Mutating a minibinder against a winged helix-turn-helix protein

The target is a winged helix-turn-helix domain-containing protein from Enterobacterales.

Target sequence: MHKHYIINNIVEFHPAASTLRDINNPDRVVVLNSPAGRCLLLLIDRAGSIVTQQEFLDIVWQSRGMLVSSNTYYQNISILRKGLKKIGFETDPIVTIPRIGLTLASDTQITVRESGNDSNLLIVFY

Starting binder sequence: MNEEEKRQEKRMEKLFKEAMEQLEEEVSKYNMSEEKRRKLLEILRIGVETELDFLKQQQRERKGGELFAEEFLKELVKEFVEERKEVIREEAQ

Co-folded model of the target and the binder:
């Protein structure tokens, strides 16, 4: 995984390390467990769409041969939300769509950086 | 928790201890400032501890009480290590 994501010009997300880094204070780092990091990556990949609980279970866990309970899903979403708050998101960028799933807030801005500092692809939510 | 579950958790602990040793060895291959090395190792250590604790919790919560297969755990830890080696290489530049 070579892409890094800048979220709302506040946080740099490194999927391969499952870390959130404060852009304005790079010594501040929050480390997520790998499944919580993969949940955030899935939300970013599906920006503008709702990701269902079953899609999270399938893509984050079952694709890796791990069959887990819905409790594991809820715990990882909780870990992710807490990590985002700790690193500096005052407003939670993860929106619950009741009985359906999760999506990133519509005003979330994501800039993609590739390894080597030359990525300039900007992904803007609709 | 039964004796099989306790043995499995000890296997997990051993695998992640070896993972941390591999990551420490990988970091040692590169020149970087002492401050950068210390911060990188601390982030890696927290990541190993976090992943181990969560994997233990997932094992305890599996439906049917089935233990993760040993070969599955080995592959999961191997992937975890390889992902972090890439991070180390990026930080060393």

All structures and changes in binding described here come from computation, not from experiment.

1. E91→L, in the binder's third helix, is expected to leave affinity about where it is. The glutamate has no stable partner on the target, and leucine only grazes target R21. The starting design remains the parent, meaning the best design so far, on which each variant is built.

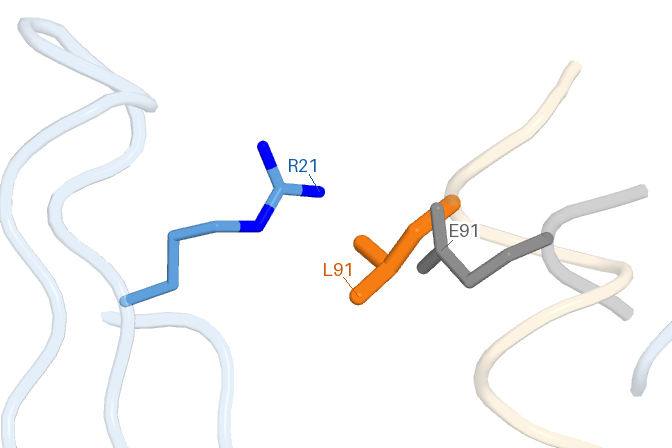
E91→L near target R21, with the old side chain in gray, the new one in orange and target residues in blue. Each close-up shows one of several predicted models, with close polar atoms joined by dashes; only those that persist from model to model count as bonds in the text.

2. I46→Y, in the second helix, is expected to hurt binding. Isoleucine rests against target V31, a natural pairing of small hydrophobic side chains. The tyrosine variant cannot be placed reliably on the target, perhaps because the ring is too large for this spot, and I46 stays.

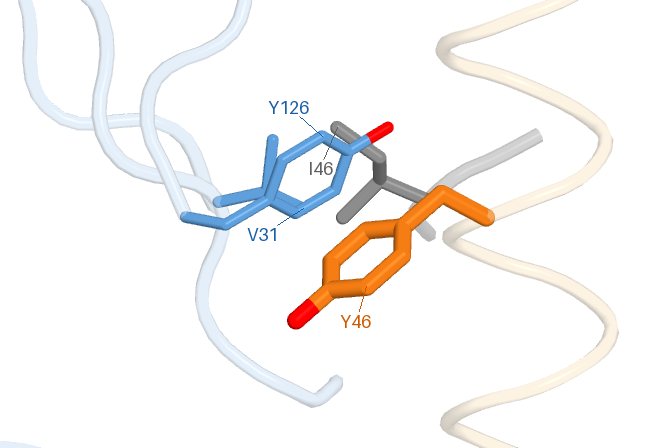
I46→Y with target V31 and Y126.

3. E86→M, in the third helix, makes little difference to predicted binding. Glutamate both hydrogen-bonds to target H2 and lies against it, while methionine keeps only the packing. That bond appears dispensable, although a salt bridge gained between binder E91 and target R21 may compensate. The parent is unchanged.

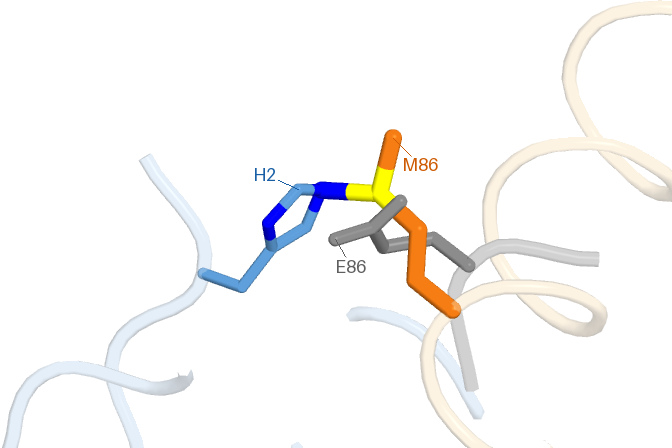
E86→M beside target H2.

4. R84→S, also in the third helix, gives a poorer predicted binder. Arginine hydrogen-bonds to the backbone of target A16 and packs against A17. With serine, the model finds no trustworthy binding arrangement. The short side chain probably cannot reach these residues, and R84 is retained.

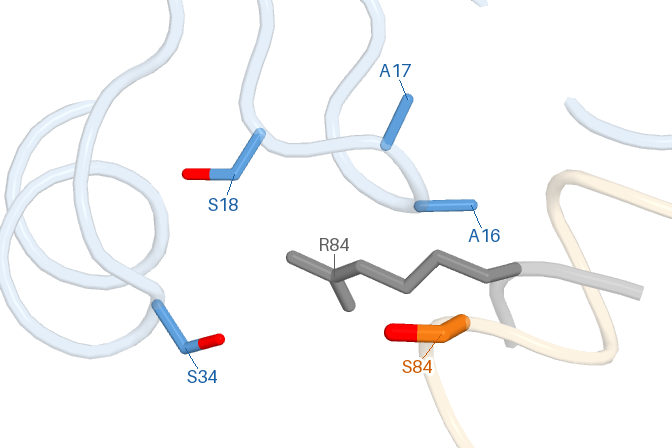
R84→S with target A16, A17, S18 and S34.

5. G64→D, in the loop between the second and third helices, is expected neither to help nor to hurt. Glycine makes no lasting contact, and aspartate just brushes target L67, whose hydrocarbon side chain offers little to a charge. The mutation is not kept.

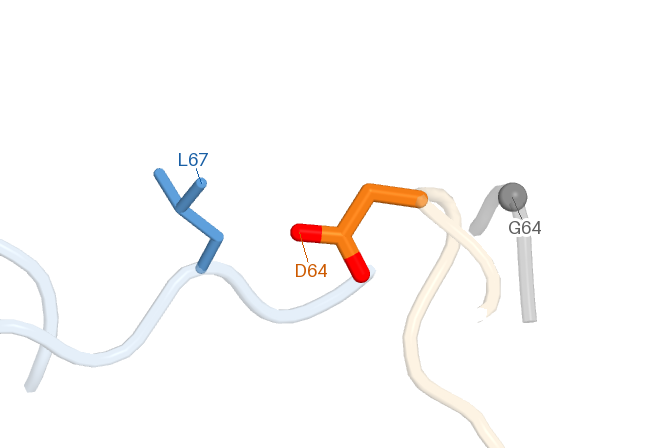
G64→D near target L67.

6. With F68→L in the same loop, predicted affinity is essentially unchanged. Both side chains pack against target M66, so this contact does not seem to need an aromatic ring. The parent keeps phenylalanine.

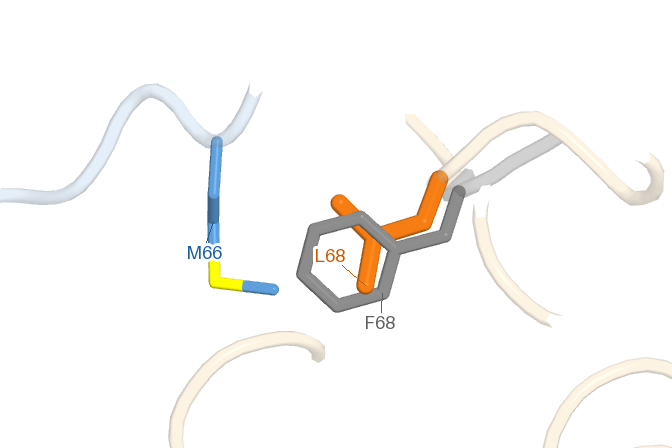
F68→L beside target M66.

7. E4→K, in the first helix, yields a predicted binder on a par with the parent. Neither residue engages the target, which probably explains why even a charge reversal goes unnoticed. It is not carried forward.

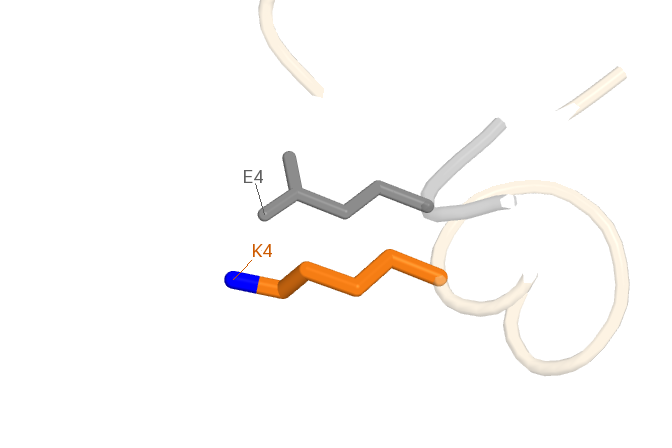
E4→K, with no target residue close enough to be drawn.

8. V87→L, in the third helix, has no clear effect on expected affinity. Valine sits against target A16 and A17, whereas leucine packs only on A17. The larger hydrophobic residue seems to be tolerated without adding anything, so valine stays.

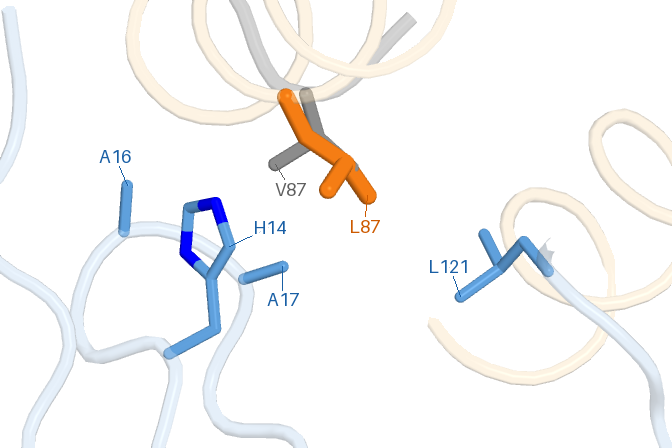
V87→L with target H14, A16, A17 and L121.

9. L55→I, in the second helix, is expected to be neutral. Leucine and isoleucine each make only glancing contact with target M66, so moving the side chain's branch point changes little. The starting design is still the parent.

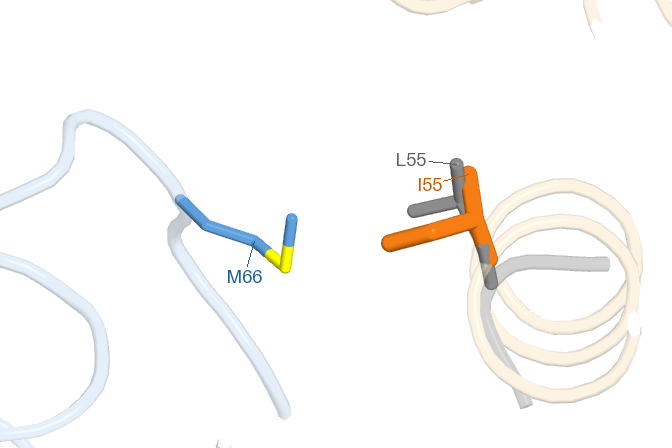
L55→I near target M66.

10. L76→Y, in the third helix, is expected to enhance affinity. Leucine scarcely reaches target M66, but tyrosine packs against it, and binder Q58 gains a hydrogen bond to target T72. Methionine pairs well with aromatic rings, and the longer side chain plausibly closes a gap. This variant becomes the parent.

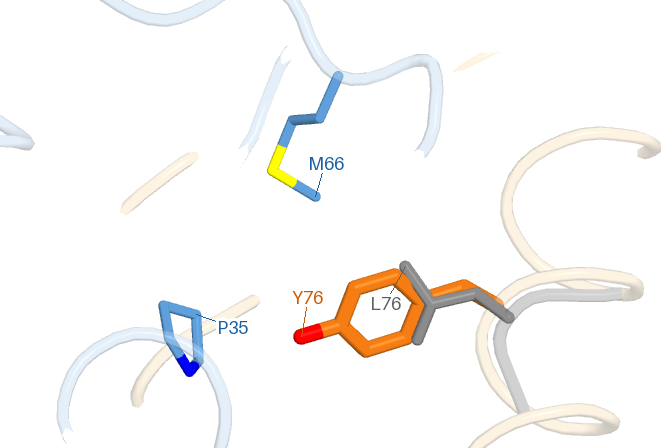
L76→Y with target P35 and M66.

11. I43→H, in the second helix, is expected to reduce affinity. Isoleucine packs against V29 on a target strand, while the histidine variant has no dependable modelled complex. A polar ring is probably a poor match for that valine, and I43 is kept.

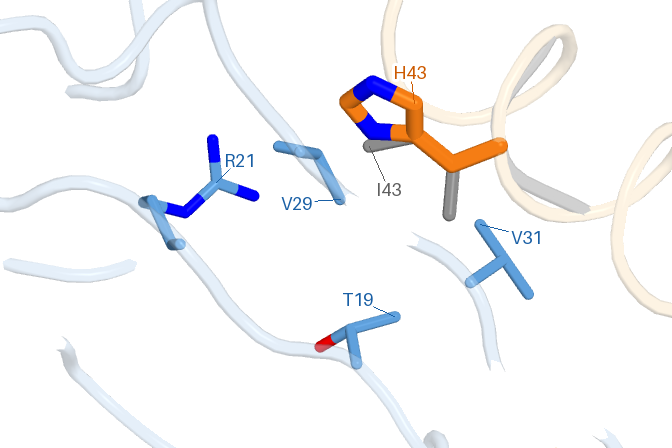
I43→H with target T19, R21, V29 and V31.

12. E61→R/R84→E/E90→Q, spanning the second and third helices, produces a far poorer predicted binder. In the parent, E61 hydrogen-bonds to target N71 and Q75, R84 to target S34 and the backbone of A16 and A17, and E90 to target H4, H14 and S115. No convincing complex emerges for the variant. Glutamate at 84 cannot donate hydrogen bonds as arginine does, but any of the mutations could contribute, and all are discarded.

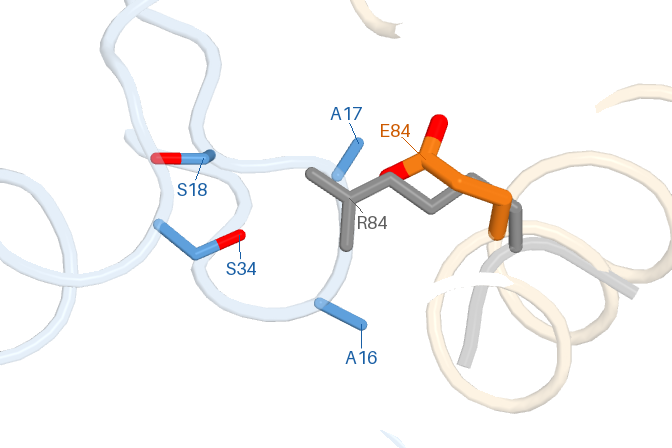
R84→E with target A16, A17, S18 and S34, the variant overlaid on the parent's pose.

13. T50→L/R84→Y/E90→M, across the same helices, is expected to hurt badly. T50 packs against target N33 in the parent, and R84 and E90 supply the hydrogen bonds just described. The variant's placement is uncertain. Greasier side chains likely suit these polar partners poorly, though their separate effects cannot be told apart. The parent stands.

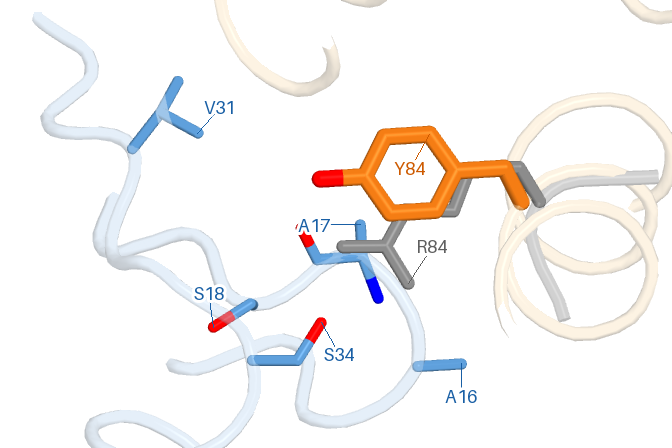
R84→Y with target A16, A17, S18, V31 and S34, the variant overlaid on the parent's pose.

14. For G47→W/Y76→D/E83→Y, again in the second and third helices, affinity is expected to fall sharply. In the parent, G47 lies at the edge of contact with target V31, Y76 packs on target M66, and E83 lightly touches target A16 and R64. The variant yields no credible complex. Tryptophan may crowd the space left by glycine, and aspartate puts a charge beside methionine, but neither explanation is tested alone. None of the mutations is kept.

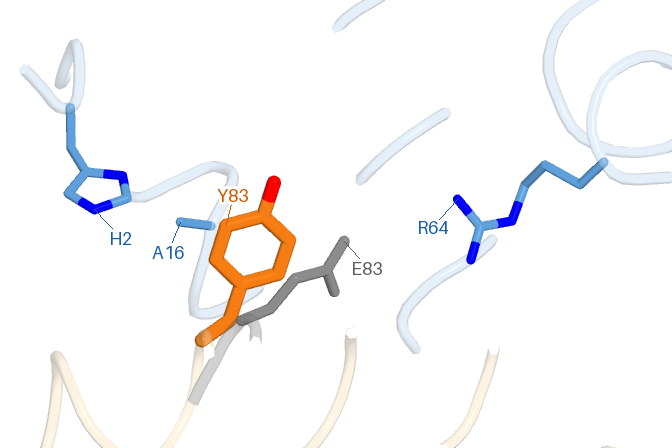
E83→Y with target H2, A16 and R64.

15. E51→D, in the second helix, makes a much better predicted binder. Both acids pack against target S34 and hydrogen-bond to its side chain and backbone. Nearby, binder F54 trades contact with target N33 for M66, while binder E61 loses its bond to target Q75. These shifts do not readily explain so large a gain, although the shorter, less flexible aspartate may hold S34 with better geometry. D51 joins Y76 in the new parent.

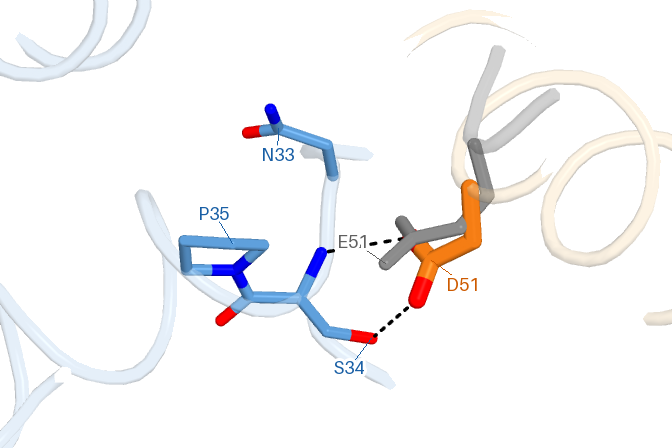
E51→D with target N33, S34 and P35.

16. F68→Q, in the loop, is expected to help greatly. Phenylalanine packs only on target M66. Glutamine keeps that contact, also packs on target L67 and hydrogen-bonds to its backbone. Binder R62 now engages L67 too, and binder E61 recovers its bond to target Q75. Since leucine at 68 made no difference in an earlier parent, the benefit probably comes from the amide, which can pair with exposed backbone. Q68 is carried forward.

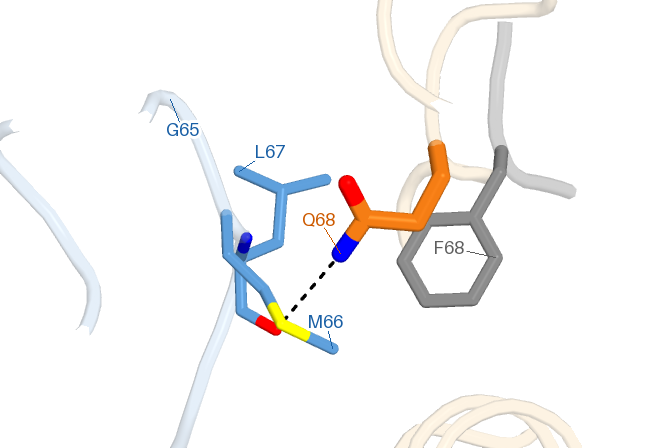
F68→Q with target G65, M66 and L67.

17. T50→N/R62→Q/F72→T, in the second helix, loop and third helix respectively, is expected to enhance affinity. Asparagine preserves threonine's packing on target N33 and adds a hydrogen bond to the backbone of target V31. Glutamine at 62 still lies against target L67 but lacks arginine's backbone bond. Threonine at 72 retains target M66 while giving up phenylalanine's contacts with target R64 and G65. The new bond may outweigh the losses, but no mutation can be credited individually. All three enter the parent.

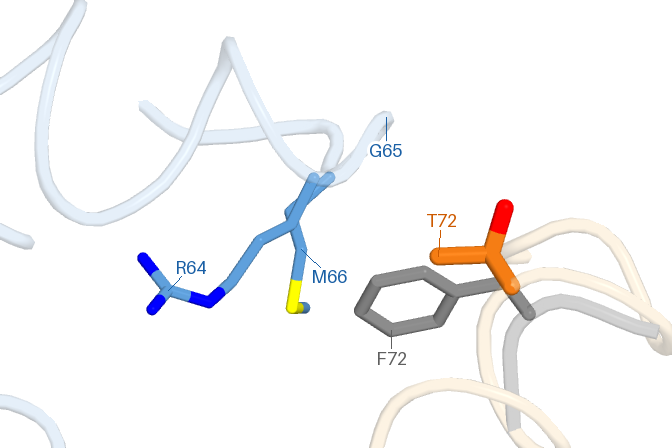
F72→T with target R64, G65 and M66.

18. F80→S, in the third helix, is expected to reduce affinity substantially. Phenylalanine only skims target S34, and serine makes no steady contact, so the direct loss hardly accounts for the result. Elsewhere, binder F54 loses target W61, binder Q58 stops packing on target T72, and binder E79 loses its salt bridge to target R38, despite new contacts with target R64. The ring may brace the binder's helices in their binding arrangement. F80 stays.

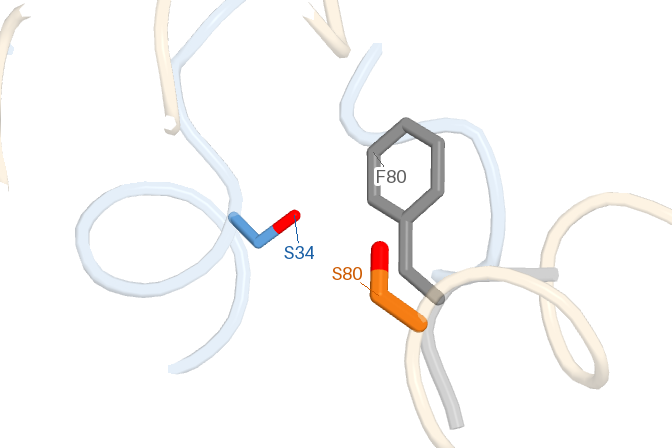
F80→S near target S34.

The best design is variant 17, which carries T50→N/E51→D/R62→Q/F68→Q/F72→T/L76→Y. It is a far better predicted binder than the starting design, and its interface is modelled with confidence.

Final binder sequence: MNEEEKRQEKRMEKLFKEAMEQLEEEVSKYNMSEEKRRKLLEILRIGVENDLDFLKQQQREQKGGELQAEETLKEYVKEFVEERKEVIREEAQ

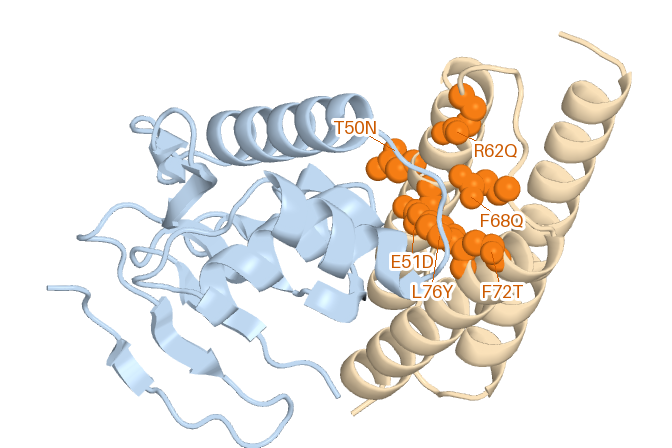
The final complex, with the target in pale blue, the binder in pale orange and side chains that differ from the start as orange spheres.

For this target, the predictions favor well-placed polar groups that reach its backbone. Binder D51 at target S34 and binder Q68 at target L67 bring the largest predicted gains. Binder R84 bonds to target A16 and S34, and every variant that replaces it fares worse. Binder N50 adds a bond to target V31, though its benefit is seen only in combination.

The models also favor hydrophobic cover for target M66, supplied by the aromatic binder residues Y76 and F54, with F54 also meeting target P35 and W61. Isoleucine is preferred over the rings tried at binder positions 43 and 46, near target V29 and V31, and phenylalanine over serine at 80. Polar contacts complete the final interface: binder E79 and E83 pair with target R38, binder E61 with target N71 and Q75, binder E90 with target H4 and H14, and binder K39 with target D27.

The predictions argue against shortening R84, putting tyrosine at 46 or histidine at 43, and stripping a large side chain such as F80 merely because it makes little contact with the target. They give little reason to pursue the substitutions tried at binder positions 4, 55, 64, 86, 87 and 91.